Shaping a minibinder against a DUF5615 domain-containing protein

The target is a DUF5615 domain-containing protein from Actinomycetota, and the sequence here may be one domain of it. Its binding site combines a helix, nearby strands and several polar loops.

Target: MKLALDHHYSRRIAEQLRELGHDVVAAVEVGWETMEDTDVLDRCRDEGRALLTNNVADFALIARRWQESGQEHLGIVFTSDSSMPRTMDTIGRYVEVLDDLMSQYPGRLAFAGRVHWLNG

Starting binder, 70 residues in three helices: NLRARLAVRALKRAFREFIRLKERNRGDPRRSRALARRFNREFDAVRRILRAAYDDATVDEYLAEVLYGP

All structures and changes in binding described here are predictions, and none is a measurement.

At the start, binder helix 1 lies against target A57, A60 and L61. Helix 2 runs from target N55 toward S80, S82 and N119, while helix 3 meets target R64, V115 and W117. Each candidate is made from the best design so far and compared with it.

Q: What does R47H do in binder helix 2?

A: The candidate is predicted to bind more tightly. Arginine hydrogen-bonds to target S83 and N119. Histidine gives up S83, keeps N119, and both touches and hydrogen-bonds to target W117, whose flat ring may suit a compact aromatic neighbour. R47H is carried forward.

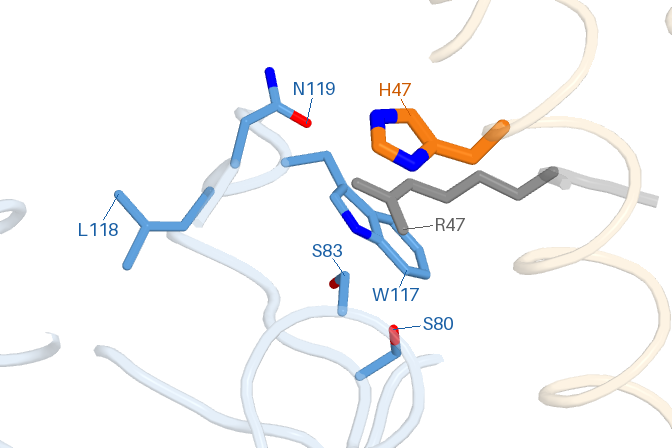
R47H, with the old side chain gray, the new one orange, and target residues including S83, W117 and N119 blue. Throughout, dashed lines are the polar contacts of just the one model drawn; the discussion ignores those that don't recur across predictions.

Q: How does H47R/L67F fare, across helices 2 and 3?

A: Predicted binding is about the same, so neither mutation is kept. The restored arginine touches target W117 without histidine's hydrogen bonds. Phenylalanine keeps leucine's contact with target A60 but loses V115. One mutation may offset the other, though the pair cannot show this.

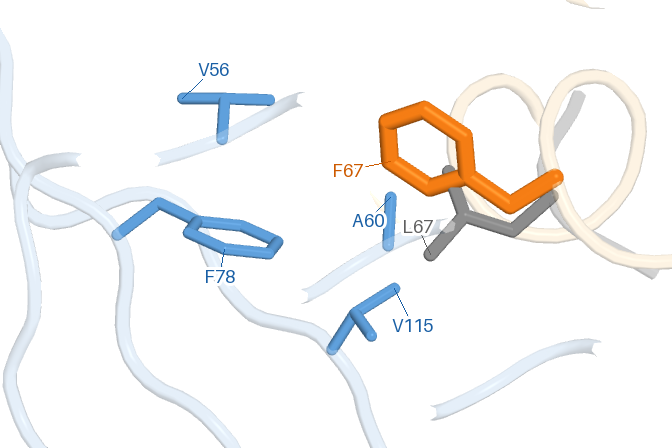
L67F near target V56, A60, F78 and V115.

Q: What follows from Y68T, at the end of helix 3?

A: This candidate is predicted to bind more weakly and is dropped. Tyrosine lies along target A63, R64 and Q67 and hydrogen-bonds to H73. Threonine retains only Q67, probably because it is too short to cover the patch.

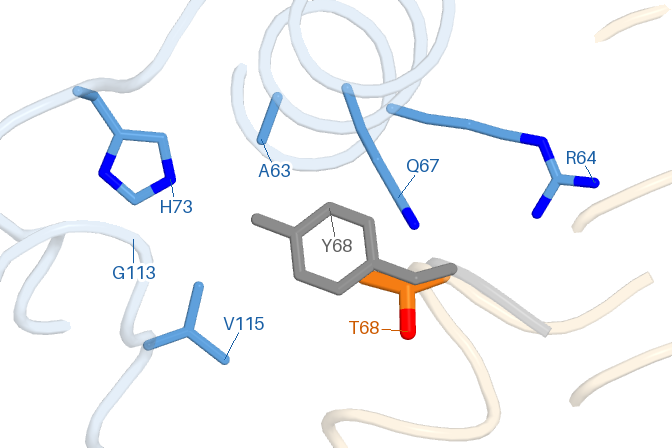
Y68T beside target A63, R64, Q67 and H73.

Q: How does R51Y, in helix 2, compare?

A: There is little change in predicted binding, and R51 stays. Both side chains rest against target N119. Tyrosine exchanges arginine's hydrogen bond to that residue for one to the backbone of target W117, apparently an even trade.

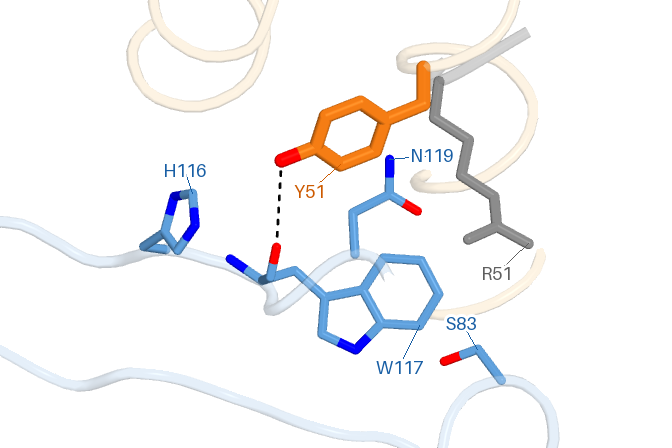
R51Y near target W117 and N119.

Q: What about A36K/D44V, both in helix 2?

A: The pair is predicted to bind about as tightly and is not kept. Alanine only grazes target A57 and D58, whereas lysine contacts both and forms a salt bridge with D58. Valine keeps aspartate's contact with target W117 but cannot hydrogen-bond to S80 and S82. Gain and loss may cancel, or both may be small.

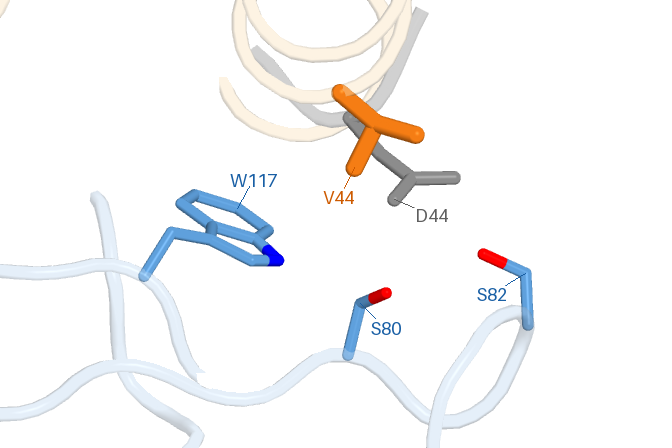
D44V beside target S80, S82 and W117.

Q: What happens with G69E, in the binder's tail?

A: Predicted binding holds level, so glycine remains. Either residue hydrogen-bonds to target R64 through its own backbone, and the added acidic side chain finds no partner.

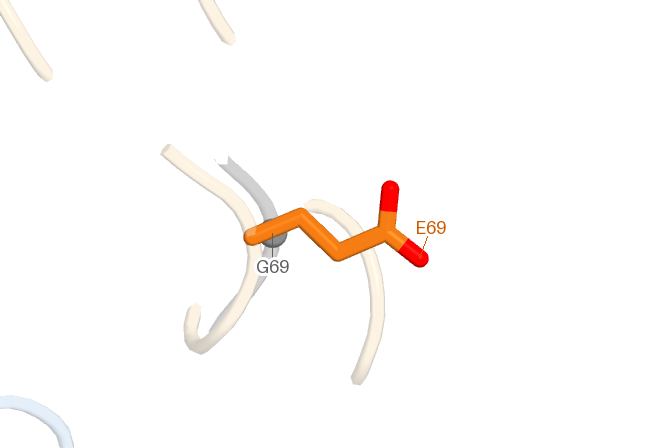
G69E, with no target residue near enough to draw.

Q: What is the effect of L67D, in helix 3?

A: The candidate is predicted to bind far more weakly, and leucine stays. The backbone hydrogen bond to target R64 survives, but contacts with target A60 and V115 disappear. A short, charged side chain is probably a poor match for this nonpolar patch.

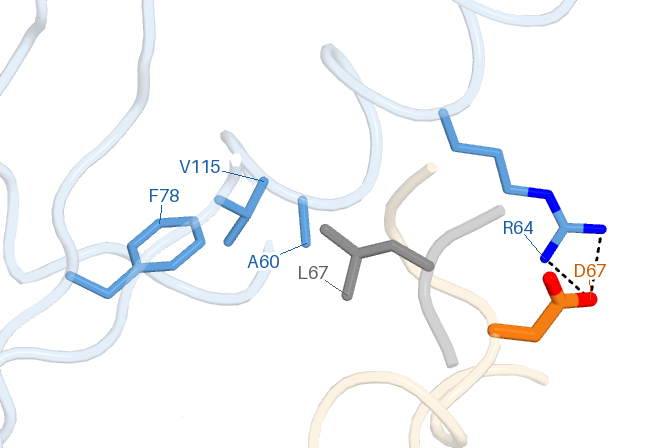
L67D near target A60, R64 and V115.

Q: How does D60N, earlier in helix 3, turn out?

A: It is predicted to bind more weakly and is set aside. Aspartate forms a salt bridge with target R114 and a hydrogen bond with H116. Neutral asparagine loses both, although it still touches H116 and bonds to the backbone of target W117. Since the two side chains are similar in size, the charge likely matters.

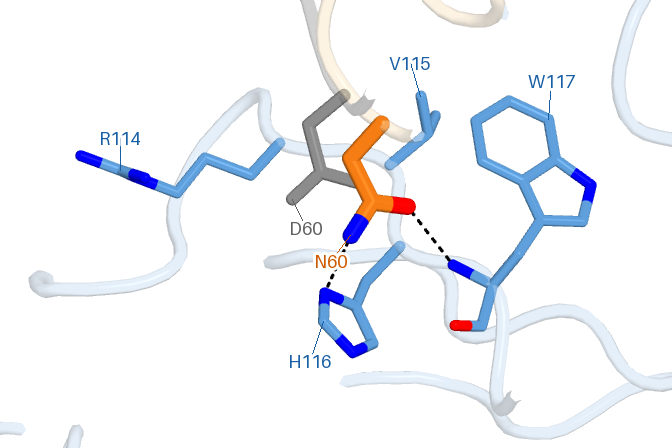
D60N beside target R114, H116 and W117.

Q: What comes of K22Y/Y68W, in helices 1 and 3?

A: With both, the binder is predicted to bind far more weakly, so neither is kept. Y22 leans on target L61 but loses lysine's salt bridge to D58. W68 adds target V115 but loses tyrosine's hydrogen bond to H73. Nonpolar contact seems not to repay these polar losses, though neither mutation can be blamed alone.

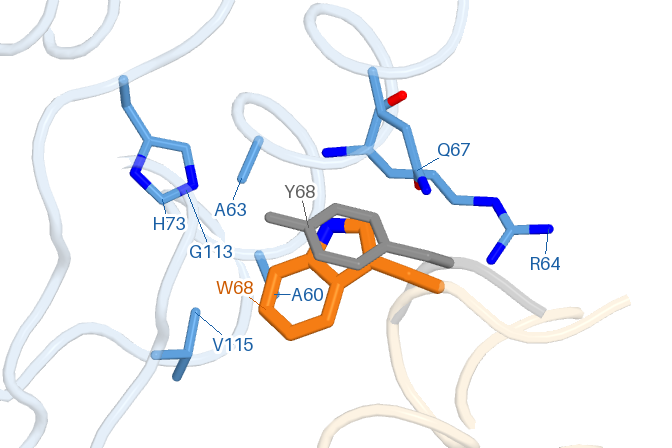
Y68W among target A63, R64, Q67, H73 and V115.

Q: What does D44T do in helix 2?

A: Predicted binding is essentially unchanged, and aspartate stays. Threonine still touches target W117 but lacks the hydrogen bonds to S80 and S82. Those bonds may be worth little, as water can also satisfy serine hydroxyls.

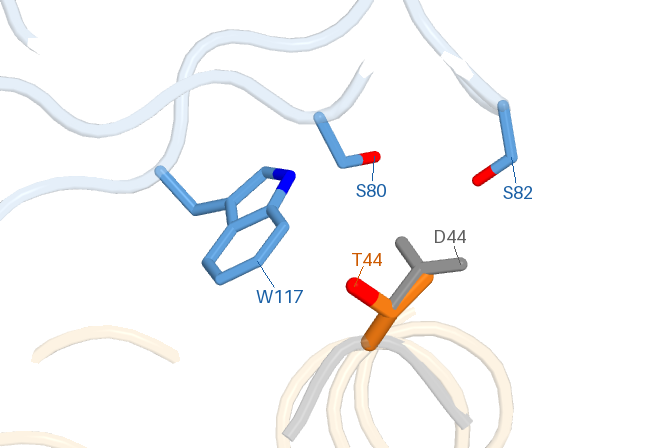
D44T near target S80, S82 and W117.

Q: And Y68L, in helix 3?

A: This candidate is predicted to bind about as tightly, so tyrosine remains. Leucine loses target Q67 and H73, keeps A63 and R64, and adds V115. Unlike threonine, it seems to supply enough nonpolar surface to stand in for the ring.

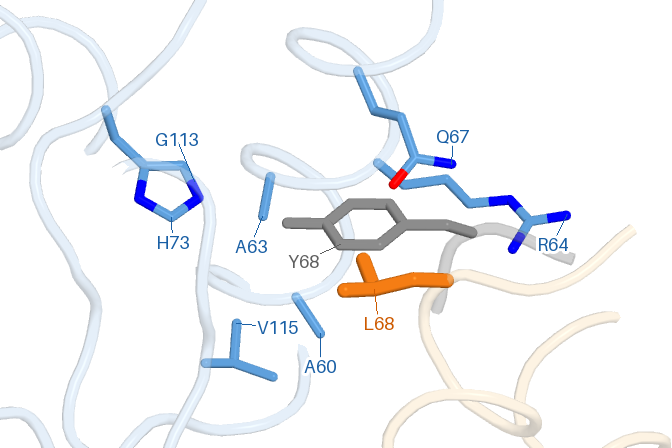
Y68L beside target A63, R64 and V115.

Q: How does A36T, in helix 2, fare?

A: It is predicted to bind more tightly. Where alanine hardly reaches the target, threonine sits against target D58 and hydrogen-bonds to it. Binder N40 also gains bonds to target N55 and the V56 backbone. A small hydroxyl donor appears well suited to this acidic spot, and A36T joins R47H in the best design so far.

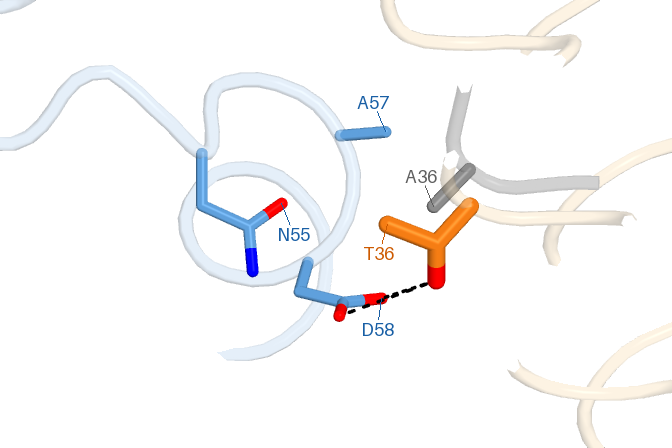
A36T near target N55, A57 and D58.

Q: What happens with Y68L/G69W, where helix 3 meets the tail?

A: The pair is predicted to bind far more weakly and is discarded. Leucine trades tyrosine's contacts for target A60 and V115. Tryptophan touches target R64 but loses glycine's backbone bond to it. Y68L alone is tolerated in the earlier design, so the bulky tryptophan, or the combination, is the likelier cause.

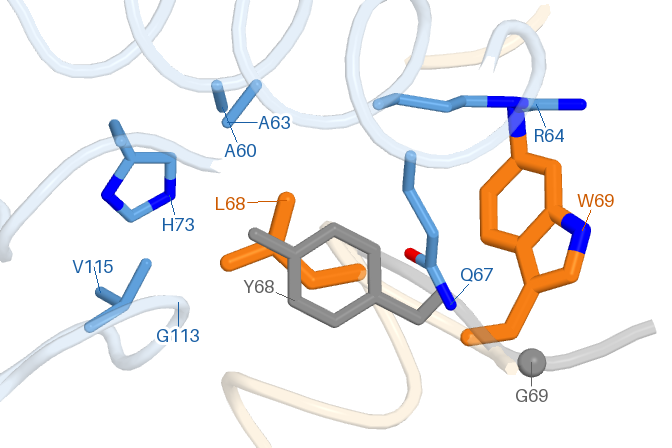
Y68L/G69W near target A60, R64 and V115.

Q: What is the result of F18I, in helix 1?

A: The binder is predicted to bind far more weakly, so F18 stays. Phenylalanine spans target A57 and L61, while isoleucine makes no lasting contact with the target. Both are hydrophobic, which suggests that the ring's reach is what counts.

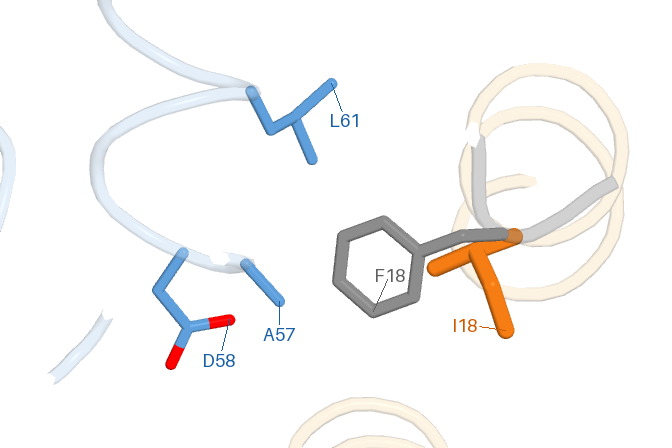
F18I beside target A57, D58 and L61.

Q: How does D44E/Y68N, in helices 2 and 3, compare?

A: This pair is predicted to bind more weakly and is not kept. Glutamate still hydrogen-bonds to target S82 but now only touches S80. Asparagine bonds to target Q67 while giving up A63, R64 and H73. That shrinking footprint resembles Y68T, although the two mutations are not separated here.

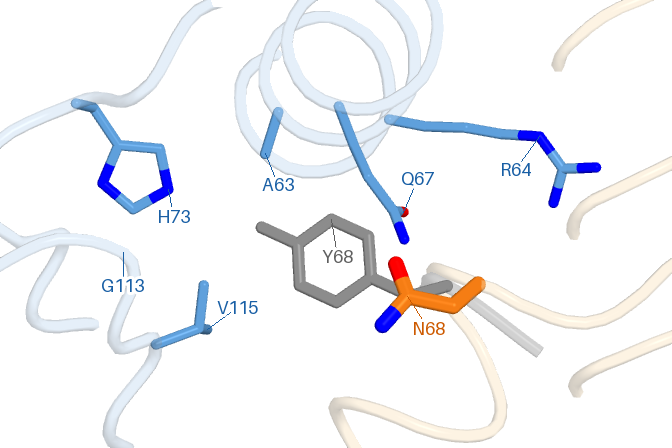
Y68N near target A63, R64, Q67 and H73.

Q: What does N40F do in helix 2?

A: The candidate is predicted to bind far more weakly, and asparagine remains. N40 hydrogen-bonds to target N55 and the backbone of V56 and A57. Phenylalanine cannot make these bonds and instead meets target N54, S80, D81 and W117 as the binder shifts position. The small amide probably holds the binder in register.

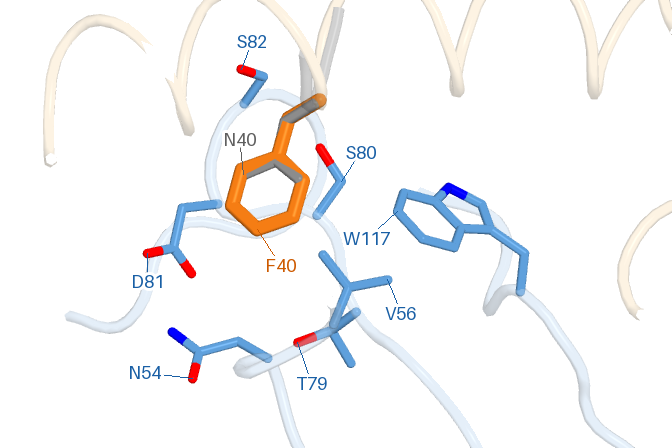
N40F, with the old binder overlaid on the new pose, near target N54, S80, D81 and W117.

Q: What follows from F39A/L67I, in helices 2 and 3?

A: The pair is predicted to bind more tightly, and both mutations are carried forward. Binder position 39 only brushes target A57, before and after. Isoleucine keeps leucine's contacts with target A60 and V115 and its backbone bond to R64. Elsewhere, binder Y68 gains a bond to the target G113 backbone while other contacts come and go. The contacts offer no clear explanation, and neither mutation can take sole credit.

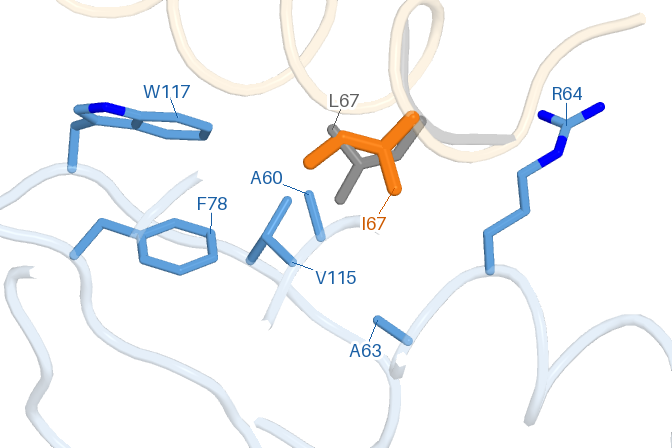
L67I among target A60, R64, V115 and W117.

Q: What about I67V, in helix 3?

A: Predicted binding stays about level, and isoleucine is retained. Valine, one carbon smaller, loses target V115 but keeps A60 and the backbone bond to R64. Nonpolar contact with target A60 may be enough here.

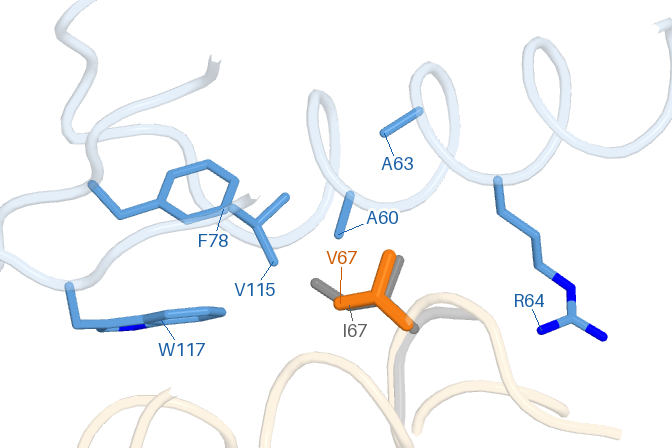
I67V near target A60, R64 and V115.

The best design overall carries A36T/F39A/R47H/L67I and is predicted to bind far more tightly than the start.

Final binder: NLRARLAVRALKRAFREFIRLKERNRGDPRRSRALTRRANREFDAVHRILRAAYDDATVDEYLAEVIYGP

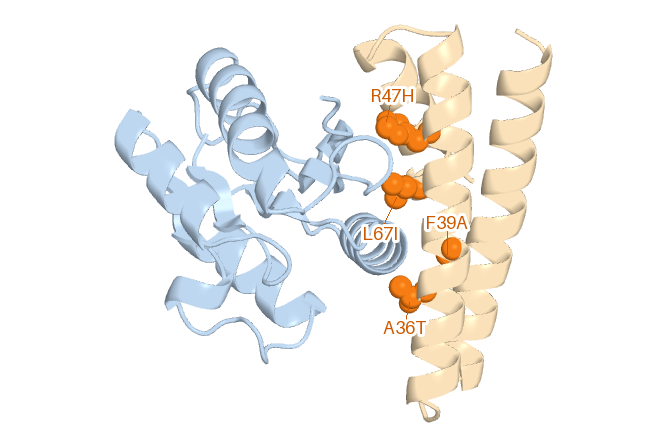
The final complex, with the target pale blue, the binder pale orange, and side chains that differ from the start as orange spheres.

Against this target, the predictions favor hydrophobic cover along its helix and the adjoining strand. On the binder, that means phenylalanine at 18 to reach target A57 and L61, a nonpolar residue at 67 against target A60, and tyrosine or leucine at 68 along target A63 and R64.

They also favor well-placed polar groups: threonine at binder position 36 for target D58, asparagine at 40 for target N55 and the neighbouring backbone, histidine at 47 for target W117 and N119, and aspartate at 60 near target R114 and H116. Binder positions 44 and 51 are more forgiving, and alanine at 39 is favored in combination with I67.

The predictions argue against aspartate at binder position 67, a shorter side chain at 18, a small polar one at 68, a bulky ring at 40, and loss of the charge at 60. Replacing binder K22, which pairs with target D58, or putting tryptophan at binder position 69 also looks risky, though that evidence comes only from paired mutations.